Student: Which surface of the target, a UspA domain-containing protein, does this 63-residue minibinder cover? Here are the sequences.

Target: MTILIGYLPAPEGEAALRAGFAEAALRTCDAVVVNSQRRGASGTPTEIDKDDIDRIVALGEEAGVAVTVLQPDHEDDVPGTLNDLAAEHDAQLIVIGLRKRSAIGKFILGSQAQRILLEAEVPVLTAKA

Starting binder: SADAEMDSRLILDPDGRVRFYLDADAAEEYLAMFREMERQLRNDPAQRRRVRRWIRALERRLA

Predicted complex (target, then binder):
Amino acid sequence: MTILIGYLPAPEGEAALRAGFAEAALRTCDAVVVNSQRRGASGTPTEIDKDDIDRIVALGEEAGVAVTVLQPDHEDDVPGTLNDLAAEHDAQLIVIGLRKRSAIGKFILGSQAQRILLEAEVPVLTAKA
Amino acid sequence: SADAEMDSRLILDPDGRVRFYLDADAAEEYLAMFREMERQLRNDPAQRRRVRRWIRALERRLA
């Protein structure tokens, strides 16, 4: 059993890491951190660089959590890829971060985050940035 | 501090259950978000019902 963490290089991705590692520590399970970025305009996904990978692994180690970092080709279907990886890694939970917009009456839920919430086949933990 | 580590958690189950430790302000923010999602989903009745279940679960816990 694992916890799958949808990571972005943004405040919501950092919130997902913190909440996901805390939850994995509570459940005494491993974490799988997944680059959740969509393919760019050129069709090439943006990779998490080595310094960020090292930092992410170190954050998990500080929480006592073993971390695997995955950088899949999402083929423009991030929620589908996350569901497939959750099944593959026997994940009990998907973790994503949410960022509140200060704009009147609106909470920012990016289209990708909304699709993850609505399409996930396992429970989703949300964390506020 | 240890209290900061238990700030807010919201776990959304695909079957519409909600498990959380939230203060009332955080819960109202999630409700506003889910109500907007519900409005956007008028062409997807199954997903709209899922979001309604989340909304009702939060409303019951806040009552």

Tutor: It covers a strand edge and the largely hydrophobic patch beside it. The binder's first strand pairs with target V124 and T126, while its helices lie over target L98, F107, L109, L117 and L118. Every structure and binding outcome here is computed, with nothing measured.

Student: Taking the start as the parent sequence, suppose I introduce E5A. What happens to binding?

Tutor: Predicted binding stays put. This binder loop position makes no lasting target contact as either glutamate or alanine, so the charge seems dispensable. The swap is not kept.

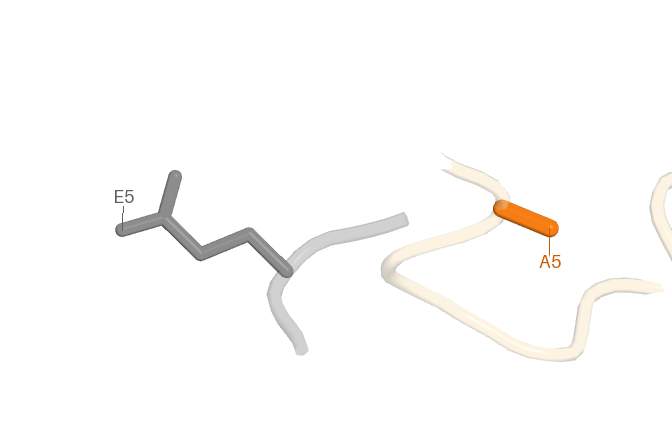
E5A, with the old binder overlaid on the new pose and no target residue near enough to draw; close-ups show old side chains gray, new ones orange and target residues blue. Each close-up shows one of several predicted models, with close polar atoms joined by dashes; the text counts only contacts that most of the models share.

Student: Would you label E29D+Q47R a gain, a loss or neutral?

Tutor: Neutral, as modelled. In the binder's first helix, E29 forms salt bridges with target K100 and K128; the shorter D29 keeps the K100 bridge and touches target F107. In the second helix, R47 retains the contact with target L118 and adds a salt bridge to E119. Binder L12 also meets target L117, but the parent sequence stands.

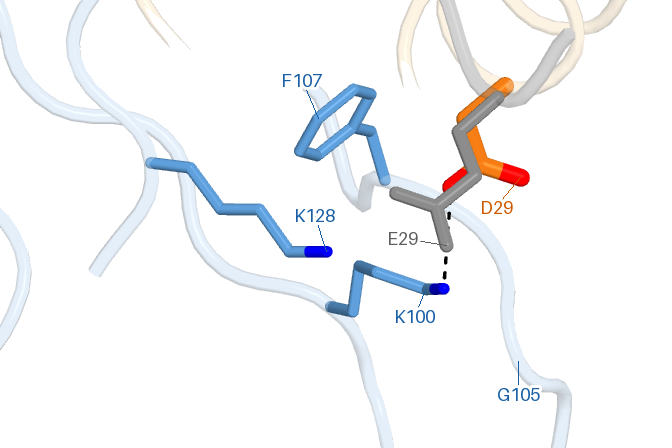
E29D with target K100, G105, F107 and K128.

Student: What's the effect of R9M on binding?

Tutor: Neutral, by prediction. On the binder's first strand, R9 pairs with target E23 and rests against L125. Methionine gives up the salt bridge but keeps the L125 contact, suggesting that the charge pair is not essential. R9 stays.

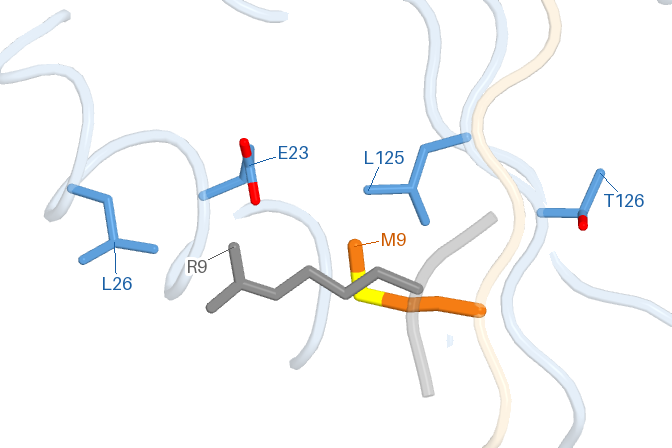
R9M with target E23, L26, L125 and T126.

Student: What happens if I introduce Q47R alone?

Tutor: Predicted binding holds level. Arginine again lies against target L118 and reaches E119. An exposed salt bridge may barely repay the cost of pulling water away from its charges. The parent sequence is unchanged.

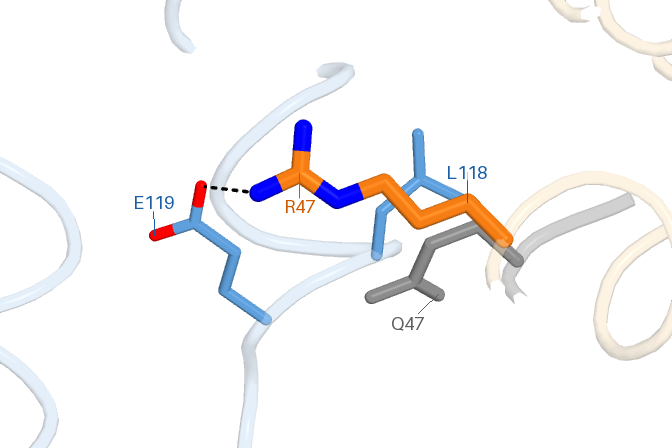
Q47R with target L118 and E119.

Student: Is the D13K mutant a gain, a loss or neutral?

Tutor: A predicted gain. Both side chains, at the end of the binder's first strand, touch target P123. Elsewhere, binder L12 picks up target L117 and binder W54 picks up target L118. Lysine finds no charged partner, so its own contacts don't explain the benefit. This mutant becomes the parent sequence.

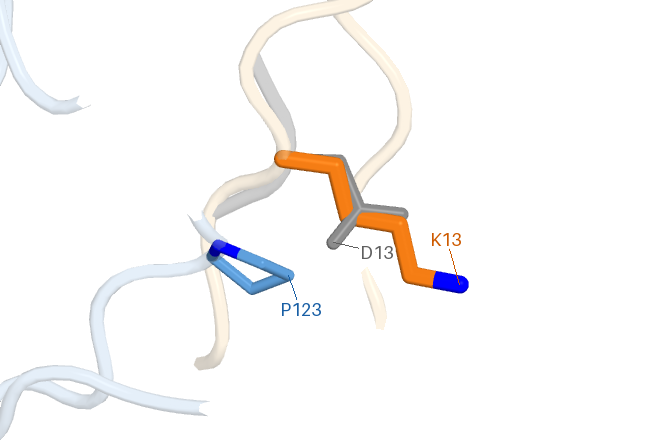
D13K beside target P123.

Student: What's the effect of S8F?

Tutor: Negative, in the prediction. S8, in the loop before the binder's first strand, has no steady partner, while phenylalanine leans on target K128. The added contact doesn't account for a loss; perhaps the bulky ring suits this loop poorly. S8 stays.

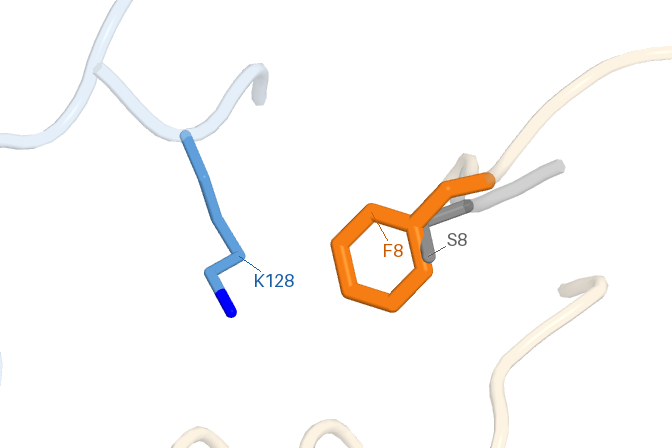
S8F beside target K128.

Student: If I introduce A2I, what happens?

Tutor: Binding is expected to stay put. Neither residue holds on to the target from this loop near the binder's tip, so the extra hydrophobic surface apparently goes unused. The swap is dropped.

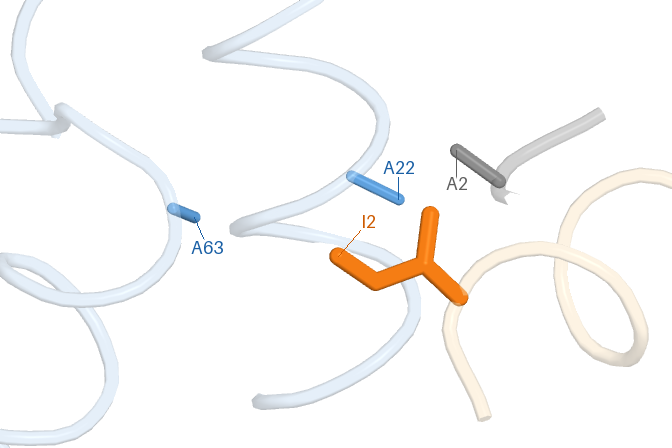
A2I, with the old binder overlaid on the new pose, and target A22 and A63.

Student: How would you label K13T?

Tutor: A predicted loss. Threonine touches target P123 just as lysine does, so the contacts leave the difference unexplained. In this background lysine outranks both threonine and aspartate, and it remains.

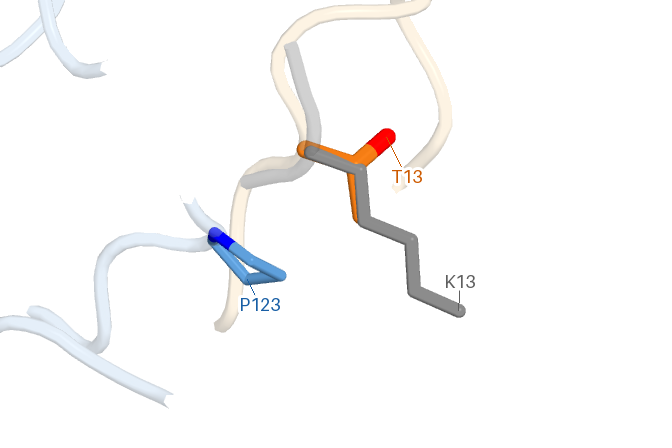
K13T beside target P123.

Student: What does R9W do to binding?

Tutor: Positive, as computed. The strand trades arginine's salt bridge with target E23 for tryptophan packing against L125. Methionine reaches L125 too without a benefit, so the broad aromatic ring may cover that leucine more effectively. The parent sequence now carries R9W+D13K.

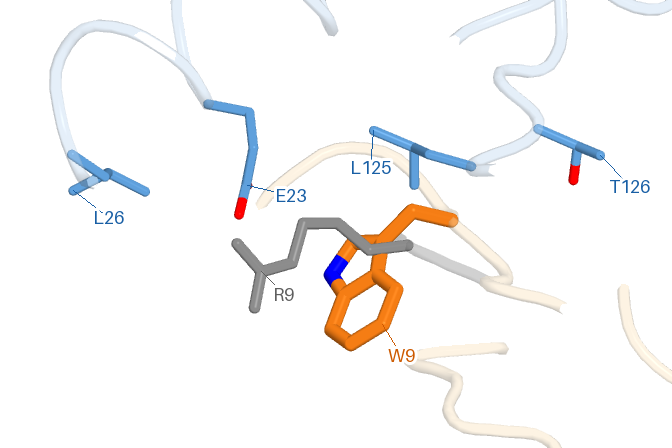
R9W with target E23, L26, L125 and T126.

Student: What happens with L10R+E29W?

Tutor: Predicted binding falls sharply. Binder L10 hydrogen-bonds through its backbone to target T126, whereas R10 loses touch with the target. W29 lies against target L98, R99, K100 and K128, without glutamate's salt bridges. The binder shifts: its L12 lets go of target V124, and R19 from its second strand pairs there instead. Disrupted strand pairing is a plausible cause, though neither swap can be blamed alone. Neither is kept.

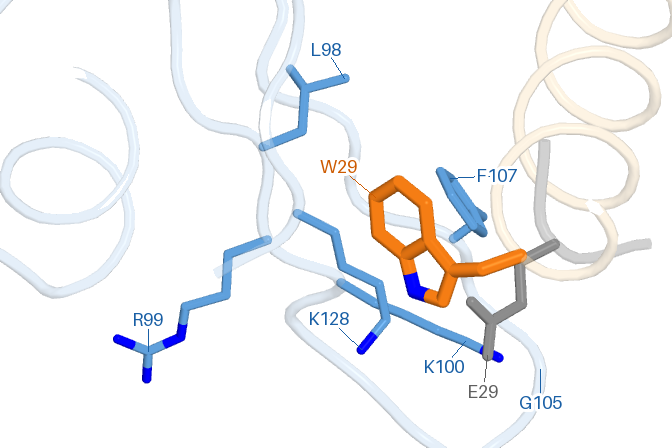
E29W with target L98, R99, K100, F107 and K128.

Student: And S8F, now that W9 is its neighbour: gain, loss or neutral?

Tutor: A large predicted loss. Serine only grazes target T126 and K128, and phenylalanine merely brushes those and A127. These contacts explain little, but a penalty in both backgrounds suggests that the loop prefers a small or polar residue. S8 stays.

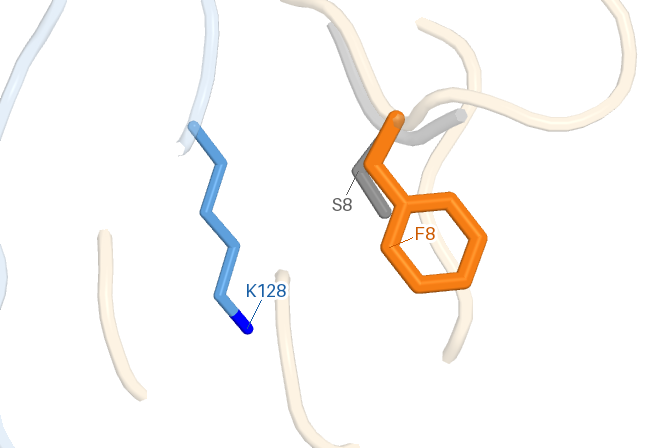
S8F beside target K128.

Student: What's the effect of Y30R?

Tutor: Strongly negative, by prediction. From the binder's first helix, Y30 nestles against target L98, F107, T126 and K128 and hydrogen-bonds to T126. Arginine retains only L98. A flexible, charged chain probably cannot fill the space as a flat ring does. Y30 stays.

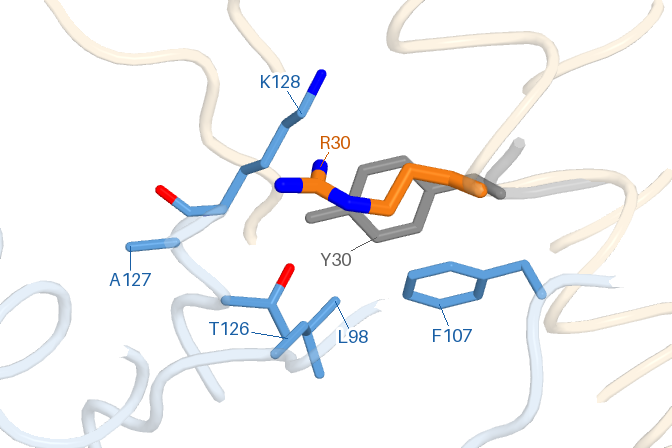
Y30R with target L98, F107, T126, A127 and K128.

Student: Suppose I introduce P14D. What happens?

Tutor: Modelled binding decreases greatly. In the loop after the binder's first strand, proline fits against target E121, V122 and P123, and aspartate holds none of them. Proline's rigid ring likely shapes the turn, and a negative charge may be unwelcome near E121. New contacts from binder S8 and A26 to target K128 don't rescue the mutant, which is set aside.

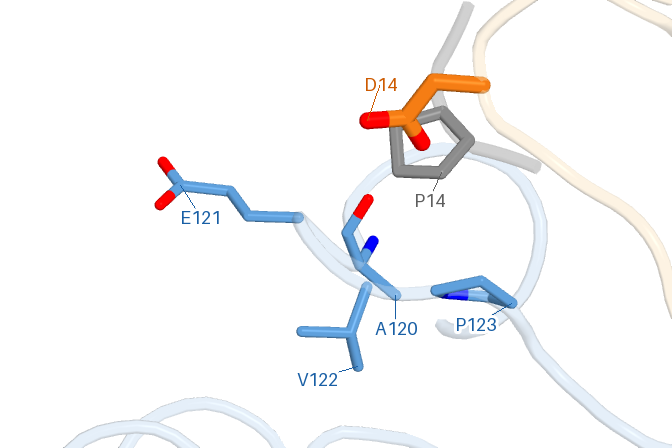
P14D with target A120, E121, V122 and P123.

Student: Gain, loss or neutral for A26E+L41H?

Tutor: Neutral, as predicted. Both sit in the binder's first helix. A26 hardly reaches target K128, while E26 forms a salt bridge with it. H41 preserves leucine's contact with target L118 and adds a hydrogen bond to Q114. Binder Y30 loses its packing on K128, however, so gains and costs may cancel. The parent sequence stands.

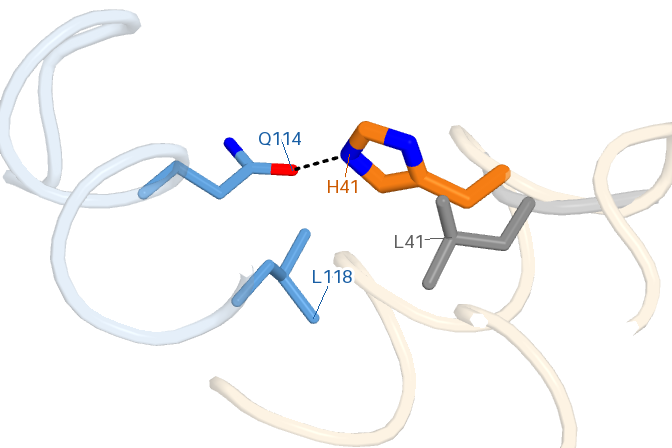
L41H with target Q114 and L118.

Student: The effect of E29Q?

Tutor: Neutral, as computed. Glutamine gives up the salt bridges to target K100 and K128 but rests against K100 and F107. Binder A32 gains target K106, while binder Y30 slips off K128. Those bridges seem to contribute little overall, though E29 is retained.

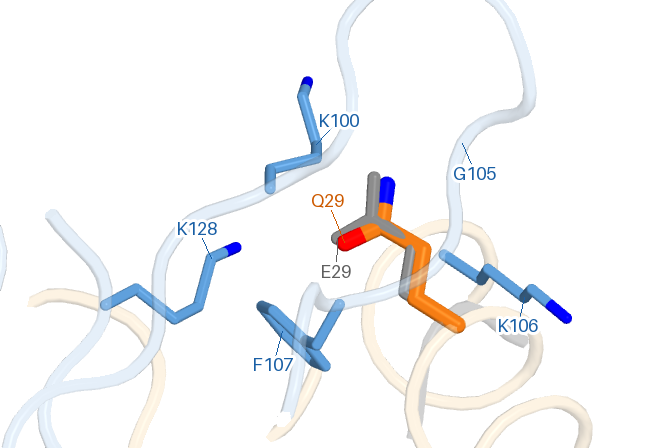
E29Q with target K100, G105, K106, F107 and K128.

Student: What happens to binding with Y30H?

Tutor: It is predicted to drop steeply. Histidine keeps the hydrogen bond to target T126 and still touches F107 and K128, but loses tyrosine's packing against L98 and T126. The hydrogen bond alone appears insufficient; as with arginine, the missing coverage probably matters. Y30 stays.

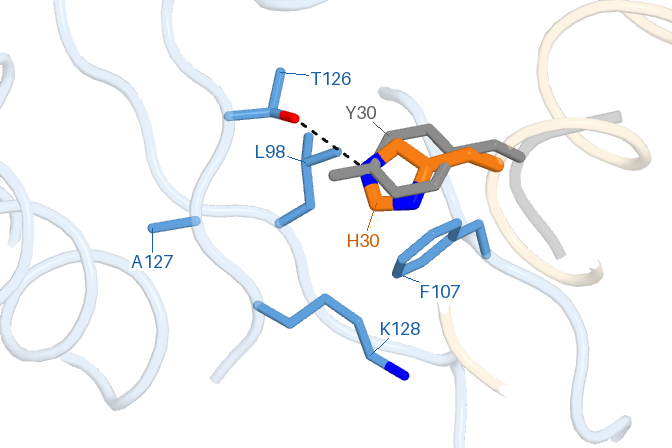
Y30H with target L98, F107, T126, A127 and K128.

Student: Which label fits the I11Y mutant?

Tutor: Loss, and a large one in the prediction. On the binder's first strand, I11 sits against target L125. Tyrosine reaches L93 and P123 as well, yet binder Y30 loses target F107 and binder M37 loses target L117. The larger ring may unsettle the helix's fit, and isoleucine's branched shape is well suited to strands. I11 stays.

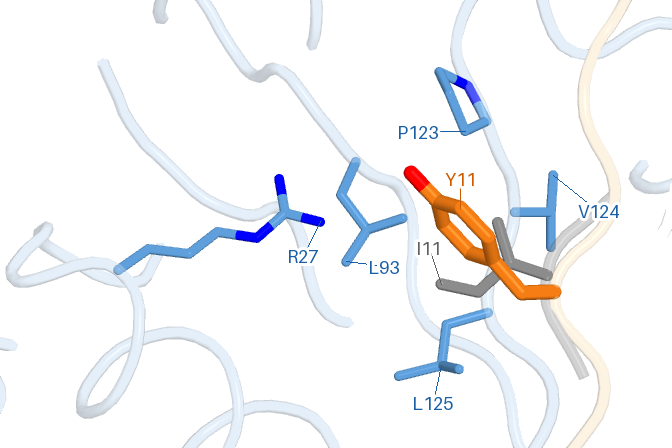
I11Y with target R27, L93, P123, V124 and L125.

Student: What's the effect of K13D+F34L?

Tutor: Positive, as modelled. Position 13 touches target P123 either way, and position 34, in the binder's first helix, has no lasting target contact before or after. Elsewhere, binder S8 gains a backbone hydrogen bond with target K128 and binder I11 reaches target L93, while binder Y30 and W54 shed some packing. Leucine might reseat the helix from within the binder, but no mutant tests that swap alone. Both swaps enter the parent sequence.

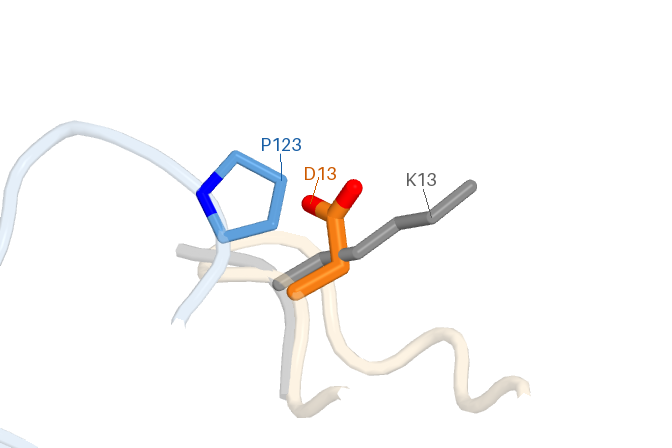
K13D beside target P123.

Student: If I introduce L12E, what happens?

Tutor: Expected binding decreases sharply. On the binder's first strand, L12 rests against target L117 and pairs backbone to backbone with V124. Glutamate does neither. The binder shifts, its S8 leaves target K128, and its D7 loses a salt bridge to target R18. Burying a charge against this hydrophobic surface is probably too costly, and L12 stays.

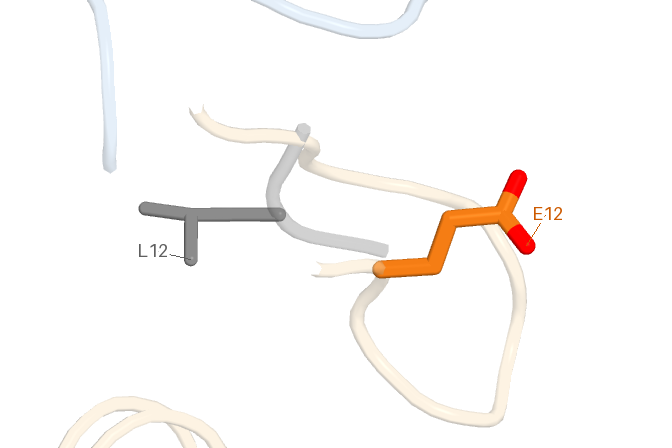
L12E, with the old binder overlaid on the new pose and no target residue near enough to draw.

Student: Which sequence ranks highest overall?

Tutor: The start with R9W+F34L, position 13 having returned to aspartate. It is predicted to bind far better than the start, with a confidently modelled interface.

Its sequence is: SADAEMDSWLILDPDGRVRFYLDADAAEEYLAMLREMERQLRNDPAQRRRVRRWIRALERRLA

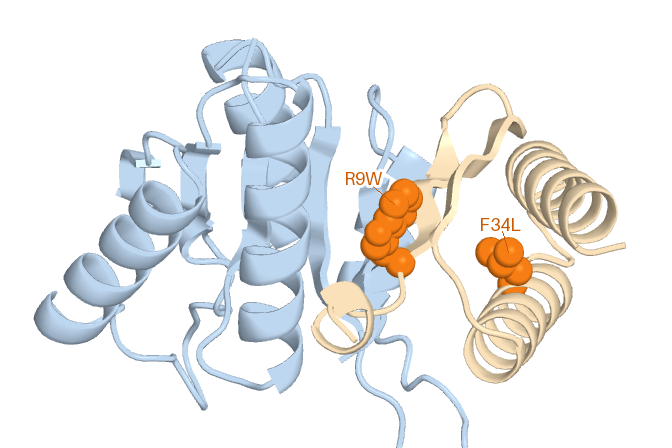
The whole final complex, target pale blue and binder pale orange, with side chains that differ from the start as orange spheres.

Student: So what does this target want from a binder?

Tutor: The predictions favor backbone pairing from binder S8, L10 and L12 to target K128, T126 and V124. Along that stretch they prefer a small serine at 8, a broad aromatic at 9, aliphatic residues at 10 through 12 and proline at 14. On the helices they favor tyrosine at 30, for its ring as well as its hydrogen bond. Binder M33, M37, L41 and W54 cover the target's hydrophobic patch, though none is varied alone, and leucine at 34 is favored in combination with D13.

They disfavor bulky rings at 8 or 11, negative charge at 12 or 14, arginine or histidine at 30, and L10R+E29W. Adding or removing salt bridges at binder positions 26, 29 and 47 otherwise changes predicted binding little, so the emphasis falls on intact strand pairing and well-fitted hydrophobic packing.